# Minibinder mutants against a DUF1818 domain-containing protein

The target was a DUF1818 domain-containing protein from Cyanobacteriota.

Target sequence: MSRILKSGEGWRLGWDATASEFKGLVGGNDWAIELTEEEWNDFRRLSDQLHEALQQIAQELMDEERISCELESDRIWLEAEGFPNAYSLRLIVQSGRRAEGYWENALELRQALNTIEGF

Starting binder: GYRIRYGNLELRLVFADGSVYTRRIRFEVRIREDLDEDEAEEEARRRLRGIALIILLLADAWGAVDVIPLRVDEKEVLAFVERVREELRRRR

Predicted complex (target, then binder):
């Protein structure tokens, strides 16, 4: 039994490998979205890809130049907006349930997400 | 001082398993106010080409087998994107 719960300022993450359908959970202070394993894996991968893109694109911009970068898969849509060291993240689950989440600052969330194993 | 311009780049990433992702990037560019109109346009194009190259290289590193431009603000930048795209496809 490996249930994992992590949280920080404005974000929460959960993972429960024993759950039958929704193994993952992402959320903020007063909202949460349950994710299937596939949605969770997409969220991890796309979050990392967006973070990397912001870091690299910022090398071509001045410190004050804002970036908005979107990426999606069949299951989710993700947008990062702001600066490489301070960006918001918006998530839309595109499956039949359709849900939306938003984090004003995603840096700590992304780091925590990378500490949770899931396939 | 500076004036603010916006750049847009919309690319479709295609992967070997047939999956497709759309990437849209919008960014602010601060252009010196003492540049004339032609100089400002060239600086904006240079910046957009640099960002487009970064995204194409990232897409390649992420395993994309093709990157299709859907919307690129400037013709010269689109031509640049197509040249880099062709070079990346040749390496496959």
């Amino acid at each position: 039994m490996s249930r994992i719960l992590k949280s920080g300022e404005g974000w929460r993450l959960g993972w429960d490998a024993t759950a039958s359908e929704f193994k993952g959970l992402v959320g903020g202070n007063d909202w949460a979205i349950e994710l299937t394993e596939e949605e969770w894996n997409d969220f991890r991968r796309l979050s990392d890809q967006l973070h990397e893109a912001l870091q690299q694109i910022a090398q071509e911009l001045m410190d004050e130049e804002r970036i908005s970068c979107e990426l999606e898969s069949d299951r989710i849509w993700l947008e990062a907006e702001g600066f490489p060291n301070a960006y918001s993240l918006r998530l839309i689950v595109q499956s039949g349930r359709r849900a939306e989440g938003y984090w004003e600052n995603a840096l700590e969330l992304r780091q925590a997400l990378n500490t949770i194993e899931g396939f | 001082g500076y004036r603010i311009r916006y750049g847009n780049l919309e690319l479709r990433l295609v992967f070997a398993d047939g999956s497709v992702y759309t990437r849209r990037i919008r960014f602010e560019v601060r252009i010196r106010e003492d540049l004339d109109e032609d100089e400002a346009e060239e600086e904006a194009r240079r910046r957009l080409r640099g960002i487009a190259l970064i995204i194409l290289l990232l897409a390649d590193a992420w395993g994309a087998v093709d990157v299709i431009p859907l919307r690129v603000d400037e013709k010269e930048v689109l031509a640049f994107v197509e040249r880099v795209r062709e070079e990346l496809r040749r390496r496959r």

All structures and outcomes here were predicted by computer, and none was measured.

Mutant 1. Arg23Glu and Phe27Asp changed the binder's second strand, and Ile55Val its first helix. Arg23 had rested against target Cys69 and Leu71, Phe27 against target Leu61, and Ile55 against target Ile57. The mutant came out far behind the starting design in the prediction and could not be placed reliably. Acidic side chains probably suited this nonpolar surface poorly.

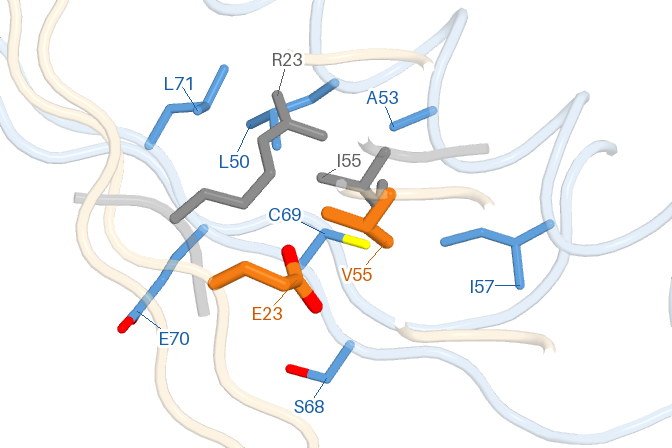
Arg23Glu and Ile55Val near target Ile57, Cys69 and Leu71, with old side chains gray, new ones orange and target residues blue. Dashes in these pictures mark polar contacts in a single prediction; the text counts only contacts that most of the models share.

Mutant 2. Val29Asn replaced a strand residue that grazed target Glu65, and Ile54Tyr a helix residue lying against target Gln56, Ile57 and Glu60. By the score, the pair was far inferior to the start. No dependable binding mode emerged. Tyrosine may have crowded the target helix, or asparagine may have weakened the binder strand.

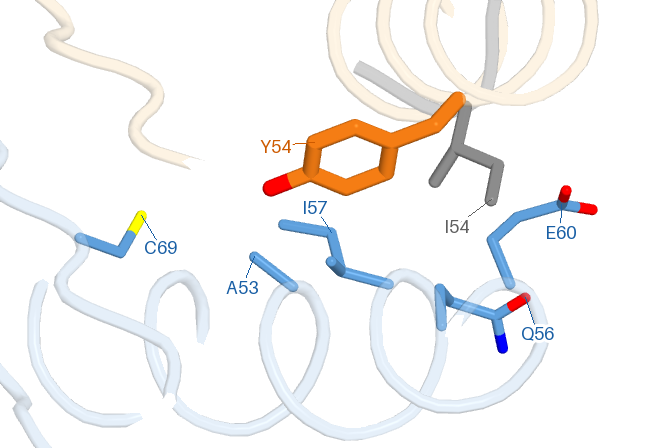
Ile54Tyr, overlaid on the earlier pose, near target Gln56, Ile57 and Glu60.

Mutant 3. Arg24Trp came with Ile51Tyr. On the strand, Arg24 had made a backbone hydrogen bond and a salt bridge with target Glu70; on the helix, Ile51 had touched target Ile57, Glu60 and Leu61. This mutant came out behind the start in the prediction, with its placement uncertain. Lost charge pairing or added bulk could have been responsible.

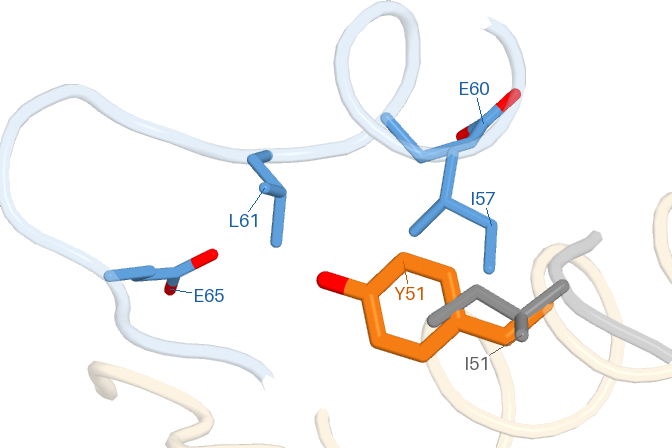
Ile51Tyr beside target Ile57, Glu60 and Leu61.

Mutant 4. Tyr21Leu, Arg24Leu and Arg47Ser were combined. Strand residue Tyr21 had hydrogen-bonded to target Arg45 and touched target Leu71, Glu72 and Ser73, while Arg24 and helix residue Arg47 had formed salt bridges with target Glu70 and Glu65, respectively. The result was far inferior to the start by the score and gave no trustworthy complex. Removing two positive charges facing acidic residues was a plausible cause.

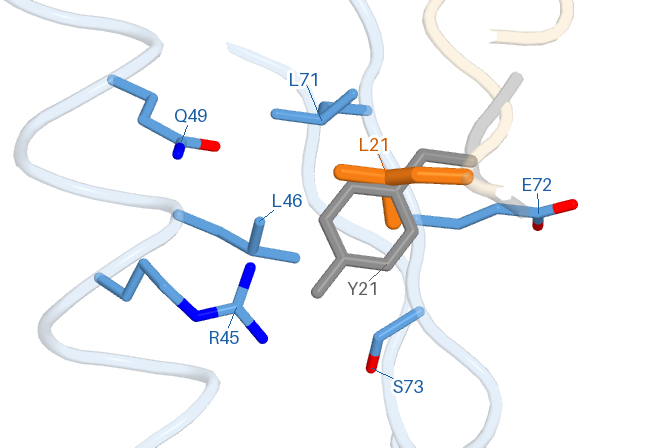
Tyr21Leu, superposed on the earlier pose, near target Arg45, Leu46 and Leu71.

Mutant 5. Tyr21Leu was paired with Trp62Phe. Tyr21 had hydrogen-bonded to target Arg45, and helix residue Trp62 had touched target Gln49 and hydrogen-bonded to target Glu52. The mutant came out far ahead of the start in the prediction and became the best design so far. Leu21 nestled against target Leu46, Leu71 and Ser73, and Phe62 against target Gln49 and Glu52. Target Glu72 gained a backbone hydrogen bond with binder Thr22 and a salt bridge with binder Arg24. The smaller side chains may together have let the binder and target strands pair further.

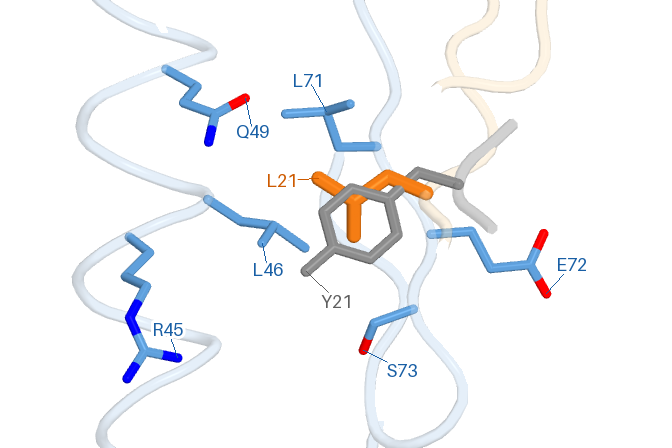
Tyr21Leu among target Arg45, Leu46, Leu71 and Ser73.

Mutant 6. Leu13Ile altered a first-strand residue that brushed target Leu71, and Glu28Asp a second-strand residue that touched target Glu65 and paired backbones with target Arg66. The score rated this far inferior to mutant 5. With the complex uncertain, contacts offered no explanation, although aspartate generally suits strands less well than glutamate.

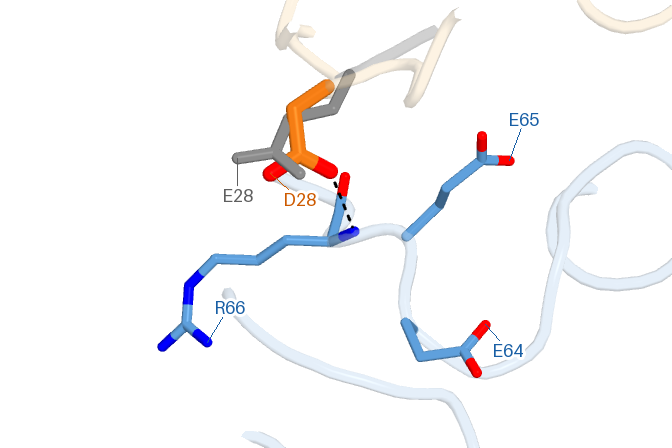
Glu28Asp beside target Glu64, Glu65 and Arg66.

Mutant 7. Ala61Arg lengthened a helix residue that had no consistent contact with the target. It came out ahead of mutant 5 in the prediction and was carried forward. Arg61 formed a salt bridge with target Glu52, though the benefit could have come from having a larger side chain there rather than from the charge.

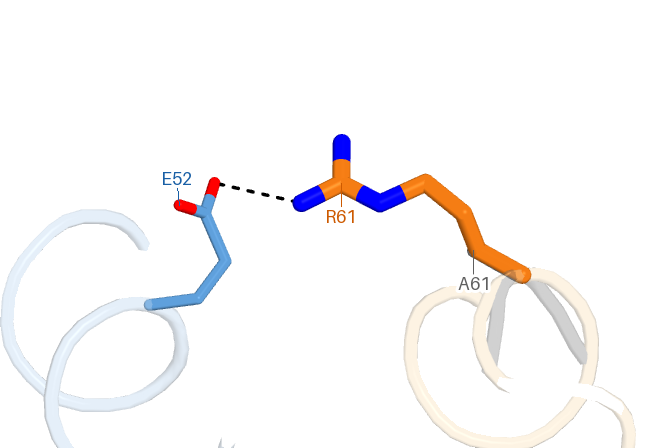
Ala61Arg with target Glu52.

Mutant 8. Phe62Trp restored the starting residue where phenylalanine had lain against target Gln49 and Glu52. This single mutation was far inferior to mutant 7 by the score. Trp62 still touched target Gln49, but hydrogen-bonded to target Glu52 instead of resting against it. The smaller ring apparently fitted better, suggesting that it had contributed to the gain in mutant 5.

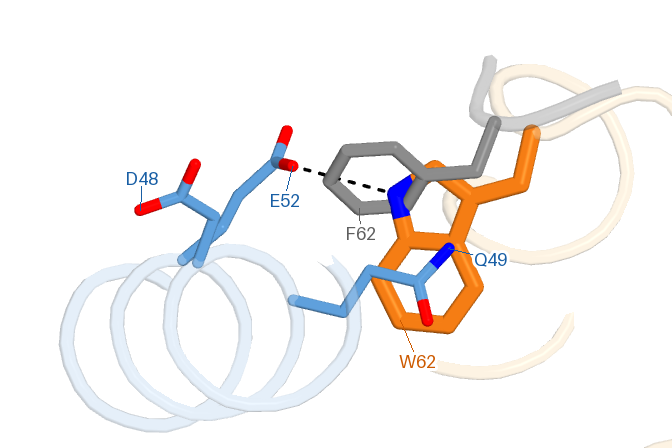
Phe62Trp beside target Asp48, Gln49 and Glu52.

Mutant 9. Arg61Tyr replaced the helix arginine that paired with target Glu52. The prediction put it about level with mutant 7, which remained the best design so far. Tyr61 made no lasting target contact, so the salt bridge seemed dispensable, and contacts did not explain the advantage over alanine.

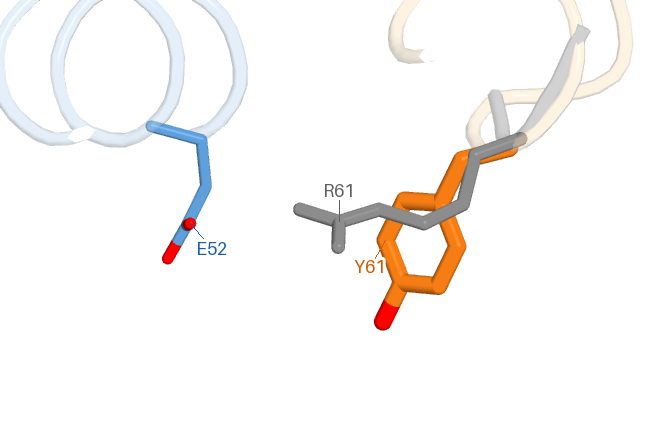
Arg61Tyr with target Glu52.

Mutant 10. Arg24Ser shortened the strand residue that formed salt bridges with target Glu70 and Glu72. It came out behind mutant 7 in the prediction. Ser24 kept the backbone hydrogen bond and packing with target Glu70 but lost both salt bridges, so charge pairing probably mattered here.

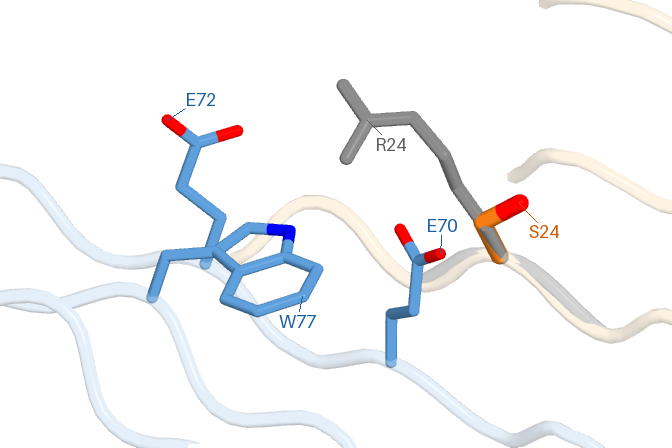
Arg24Ser near target Glu70, Glu72 and Trp77.

Mutant 11. Arg30Phe accompanied Phe62Trp. Strand residue Arg30 had touched target Glu64 and Glu65, its backbone hydrogen-bonding to the latter, and Phe62 had touched target Gln49 and Glu52. By the score, the mutant was far inferior to mutant 7. Both positions kept those contacts, while Phe30 reached target Met62 and Trp62 hydrogen-bonded to target Glu52. Tryptophan, costly alone, could have accounted for the drop.

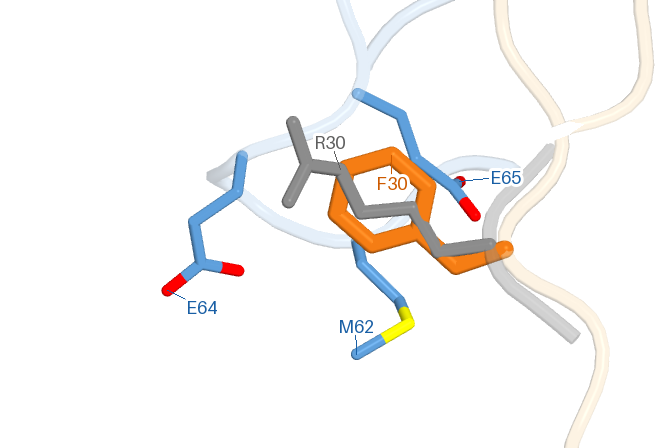
Arg30Phe beside target Met62, Glu64 and Glu65.

Mutant 12. Thr22Val, Glu28Tyr and Arg47Met were made together. Thr22 and Glu28 had paired backbones with target Glu72 and Arg66, respectively, and Arg47 had formed a salt bridge with target Glu65. In the prediction this came out far behind mutant 7, without a reliable placement. The lost salt bridge was one possible cause, but the mutations were not separated.

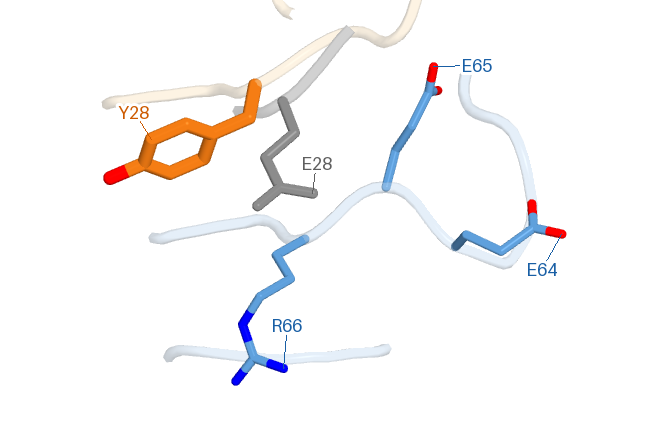
Glu28Tyr, overlaid on the earlier pose, near target Glu64, Glu65 and Arg66.

Mutant 13. Arg26Asn and Arg30Leu on the strand joined Gly50Asn on the helix. Arg26 had hydrogen-bonded to target Ser68 and formed salt bridges with target Glu70 and Glu79, Arg30 had touched target Glu64 and Glu65, and Gly50 had scarcely reached target Glu60. The combination was superior to mutant 7 by the score and became the best design so far. Asn26 kept only the backbone bond to target Ser68, Leu30 preserved its predecessor's contacts, and Asn50 hydrogen-bonded to target Glu60, whose backbone also bonded to binder Arg47. Binder Ile25 and Phe27 traded target Ile57 and Leu61 for target Ile67, and binder Ile51 also left target Leu61. The new bonds and repacking may have outweighed the lost salt bridges.

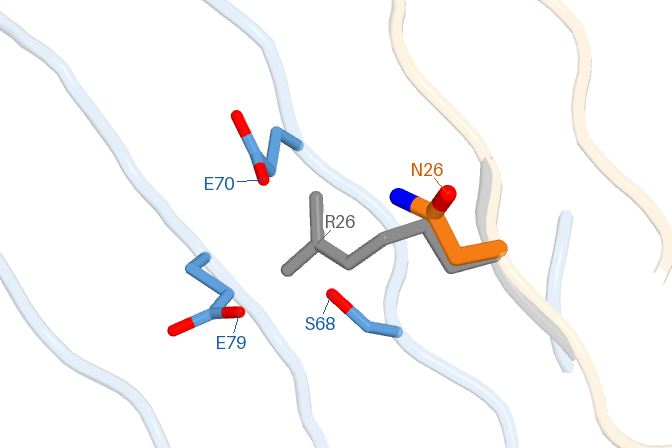
Arg26Asn near target Ser68, Glu70 and Glu79.

Mutant 14. Asn50Gly and Phe62Trp reverted two helix residues, the first bonded to target Glu60 and the second lying against target Gln49 and Glu52. The pair came out far behind mutant 13 in the prediction. Gly50 only skimmed target Glu60 and Trp62 again hydrogen-bonded to target Glu52, while binder Ile25 and Ile54 regained target Ile57 and Glu60, respectively. Tryptophan probably contributed, leaving the asparagine's worth unresolved.

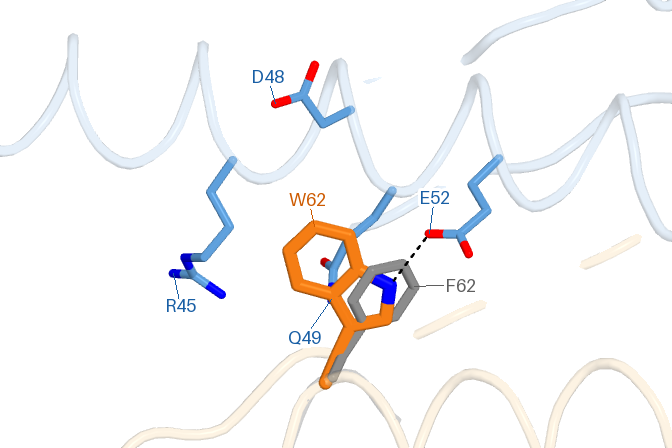
Phe62Trp near target Arg45, Gln49 and Glu52.

Mutant 15. Phe15Asp changed a first-strand residue that grazed target Arg45, and Thr22Lys the backbone partner of target Glu72. The score rated the mutant far inferior to mutant 13. The binder shifted: Asp15 had no stable target contact, Lys22 touched target Glu72 without the backbone bond, and binder Leu21 lost target Arg45, Leu46 and Leu71. New helix contacts with target Gln56, Ile57 and Glu60 apparently could not offset the loosened strand end.

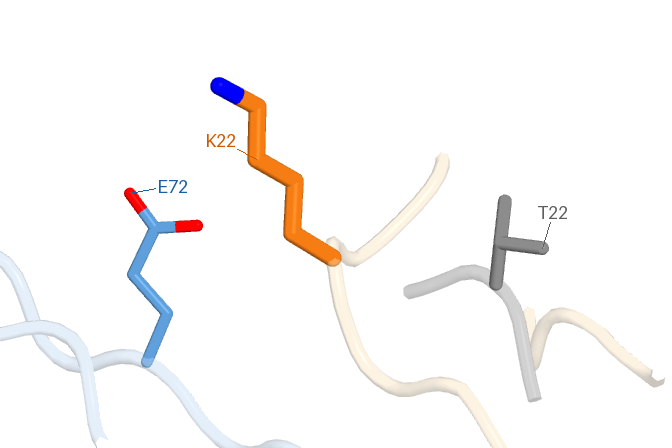
Thr22Lys beside target Glu72, with the old binder superposed on the new pose.

Mutant 16. Arg47Tyr and Asn50Leu replaced helix residues that both hydrogen-bonded to target Glu60, with Arg47 also pairing with target Glu65. This mutant came out far behind mutant 13 in the prediction, and its binding mode was unresolved. The more hydrophobic side chains probably matched this acidic patch poorly.

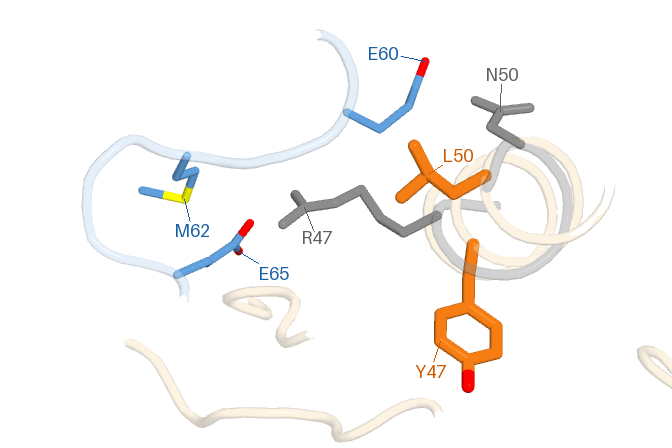
Arg47Tyr and Asn50Leu, overlaid on the earlier pose, near target Glu60, Met62 and Glu65.

Mutant 17. Phe27Asp on the strand came with Arg46Lys and Asn50Tyr on the helix. Phe27 had rested on target Ile67, Arg46 had brushed target Glu60, and Asn50 had hydrogen-bonded to that glutamate. By the score, the result was far inferior to mutant 13, and no credible complex formed. As in mutant 1, aspartate facing a nonpolar surface was a suspect, though tyrosine's bulk could also have hurt.

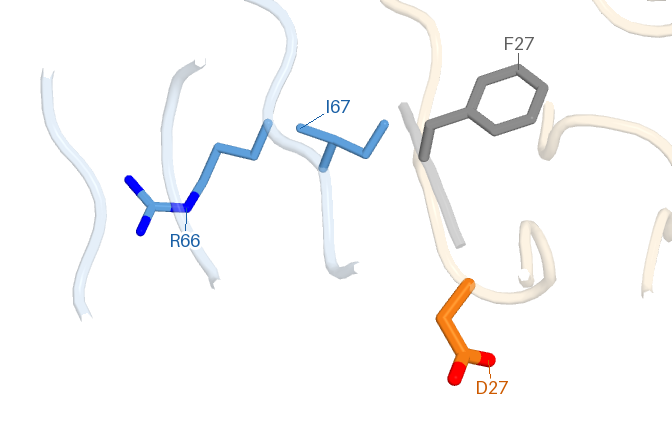
Phe27Asp, superposed on the earlier pose, near target Arg66 and Ile67.

Mutant 13 was the best design overall and came out far ahead of the start in the prediction. It carried Tyr21Leu, Arg26Asn, Arg30Leu, Gly50Asn, Ala61Arg and Trp62Phe, and its interface was modelled with confidence.

Final binder: GYRIRYGNLELRLVFADGSVLTRRINFEVLIREDLDEDEAEEEARRRLRNIALIILLLADRFGAVDVIPLRVDEKEVLAFVERVREELRRRR

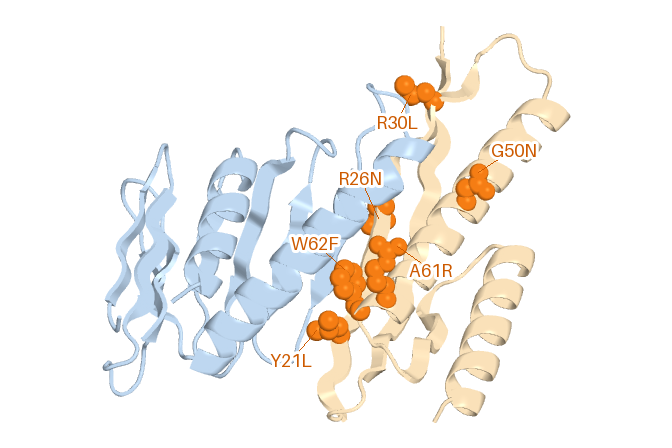
The final complex, with the target pale blue, the binder pale orange and side chains that differ from the start as orange spheres.

The predictions favored a binder strand whose positions 22, 24, 26 and 28 paired backbones with target Glu72, Glu70, Ser68 and Arg66. Nonpolar Leu21, Ile25 and Phe27 covered target Leu46, Leu71, Cys69 and Ile67, while binder Ile51, Ile54, Ile55 and Leu58 lined the target helix around Ile57. Single mutations gave the firmest preferences: phenylalanine over tryptophan at binder position 62, arginine over serine at 24, and arginine or tyrosine over alanine at 61. Combined mutations suggested keeping polar Arg47 and Asn50 opposite target Glu60 and Glu65. Less certainly, because these changes never came alone, the predictions disfavored acidic residues at binder positions 15, 23 and 27, tyrosine at 50, 51 and 54, and the replacements tried for Thr22 and Glu28.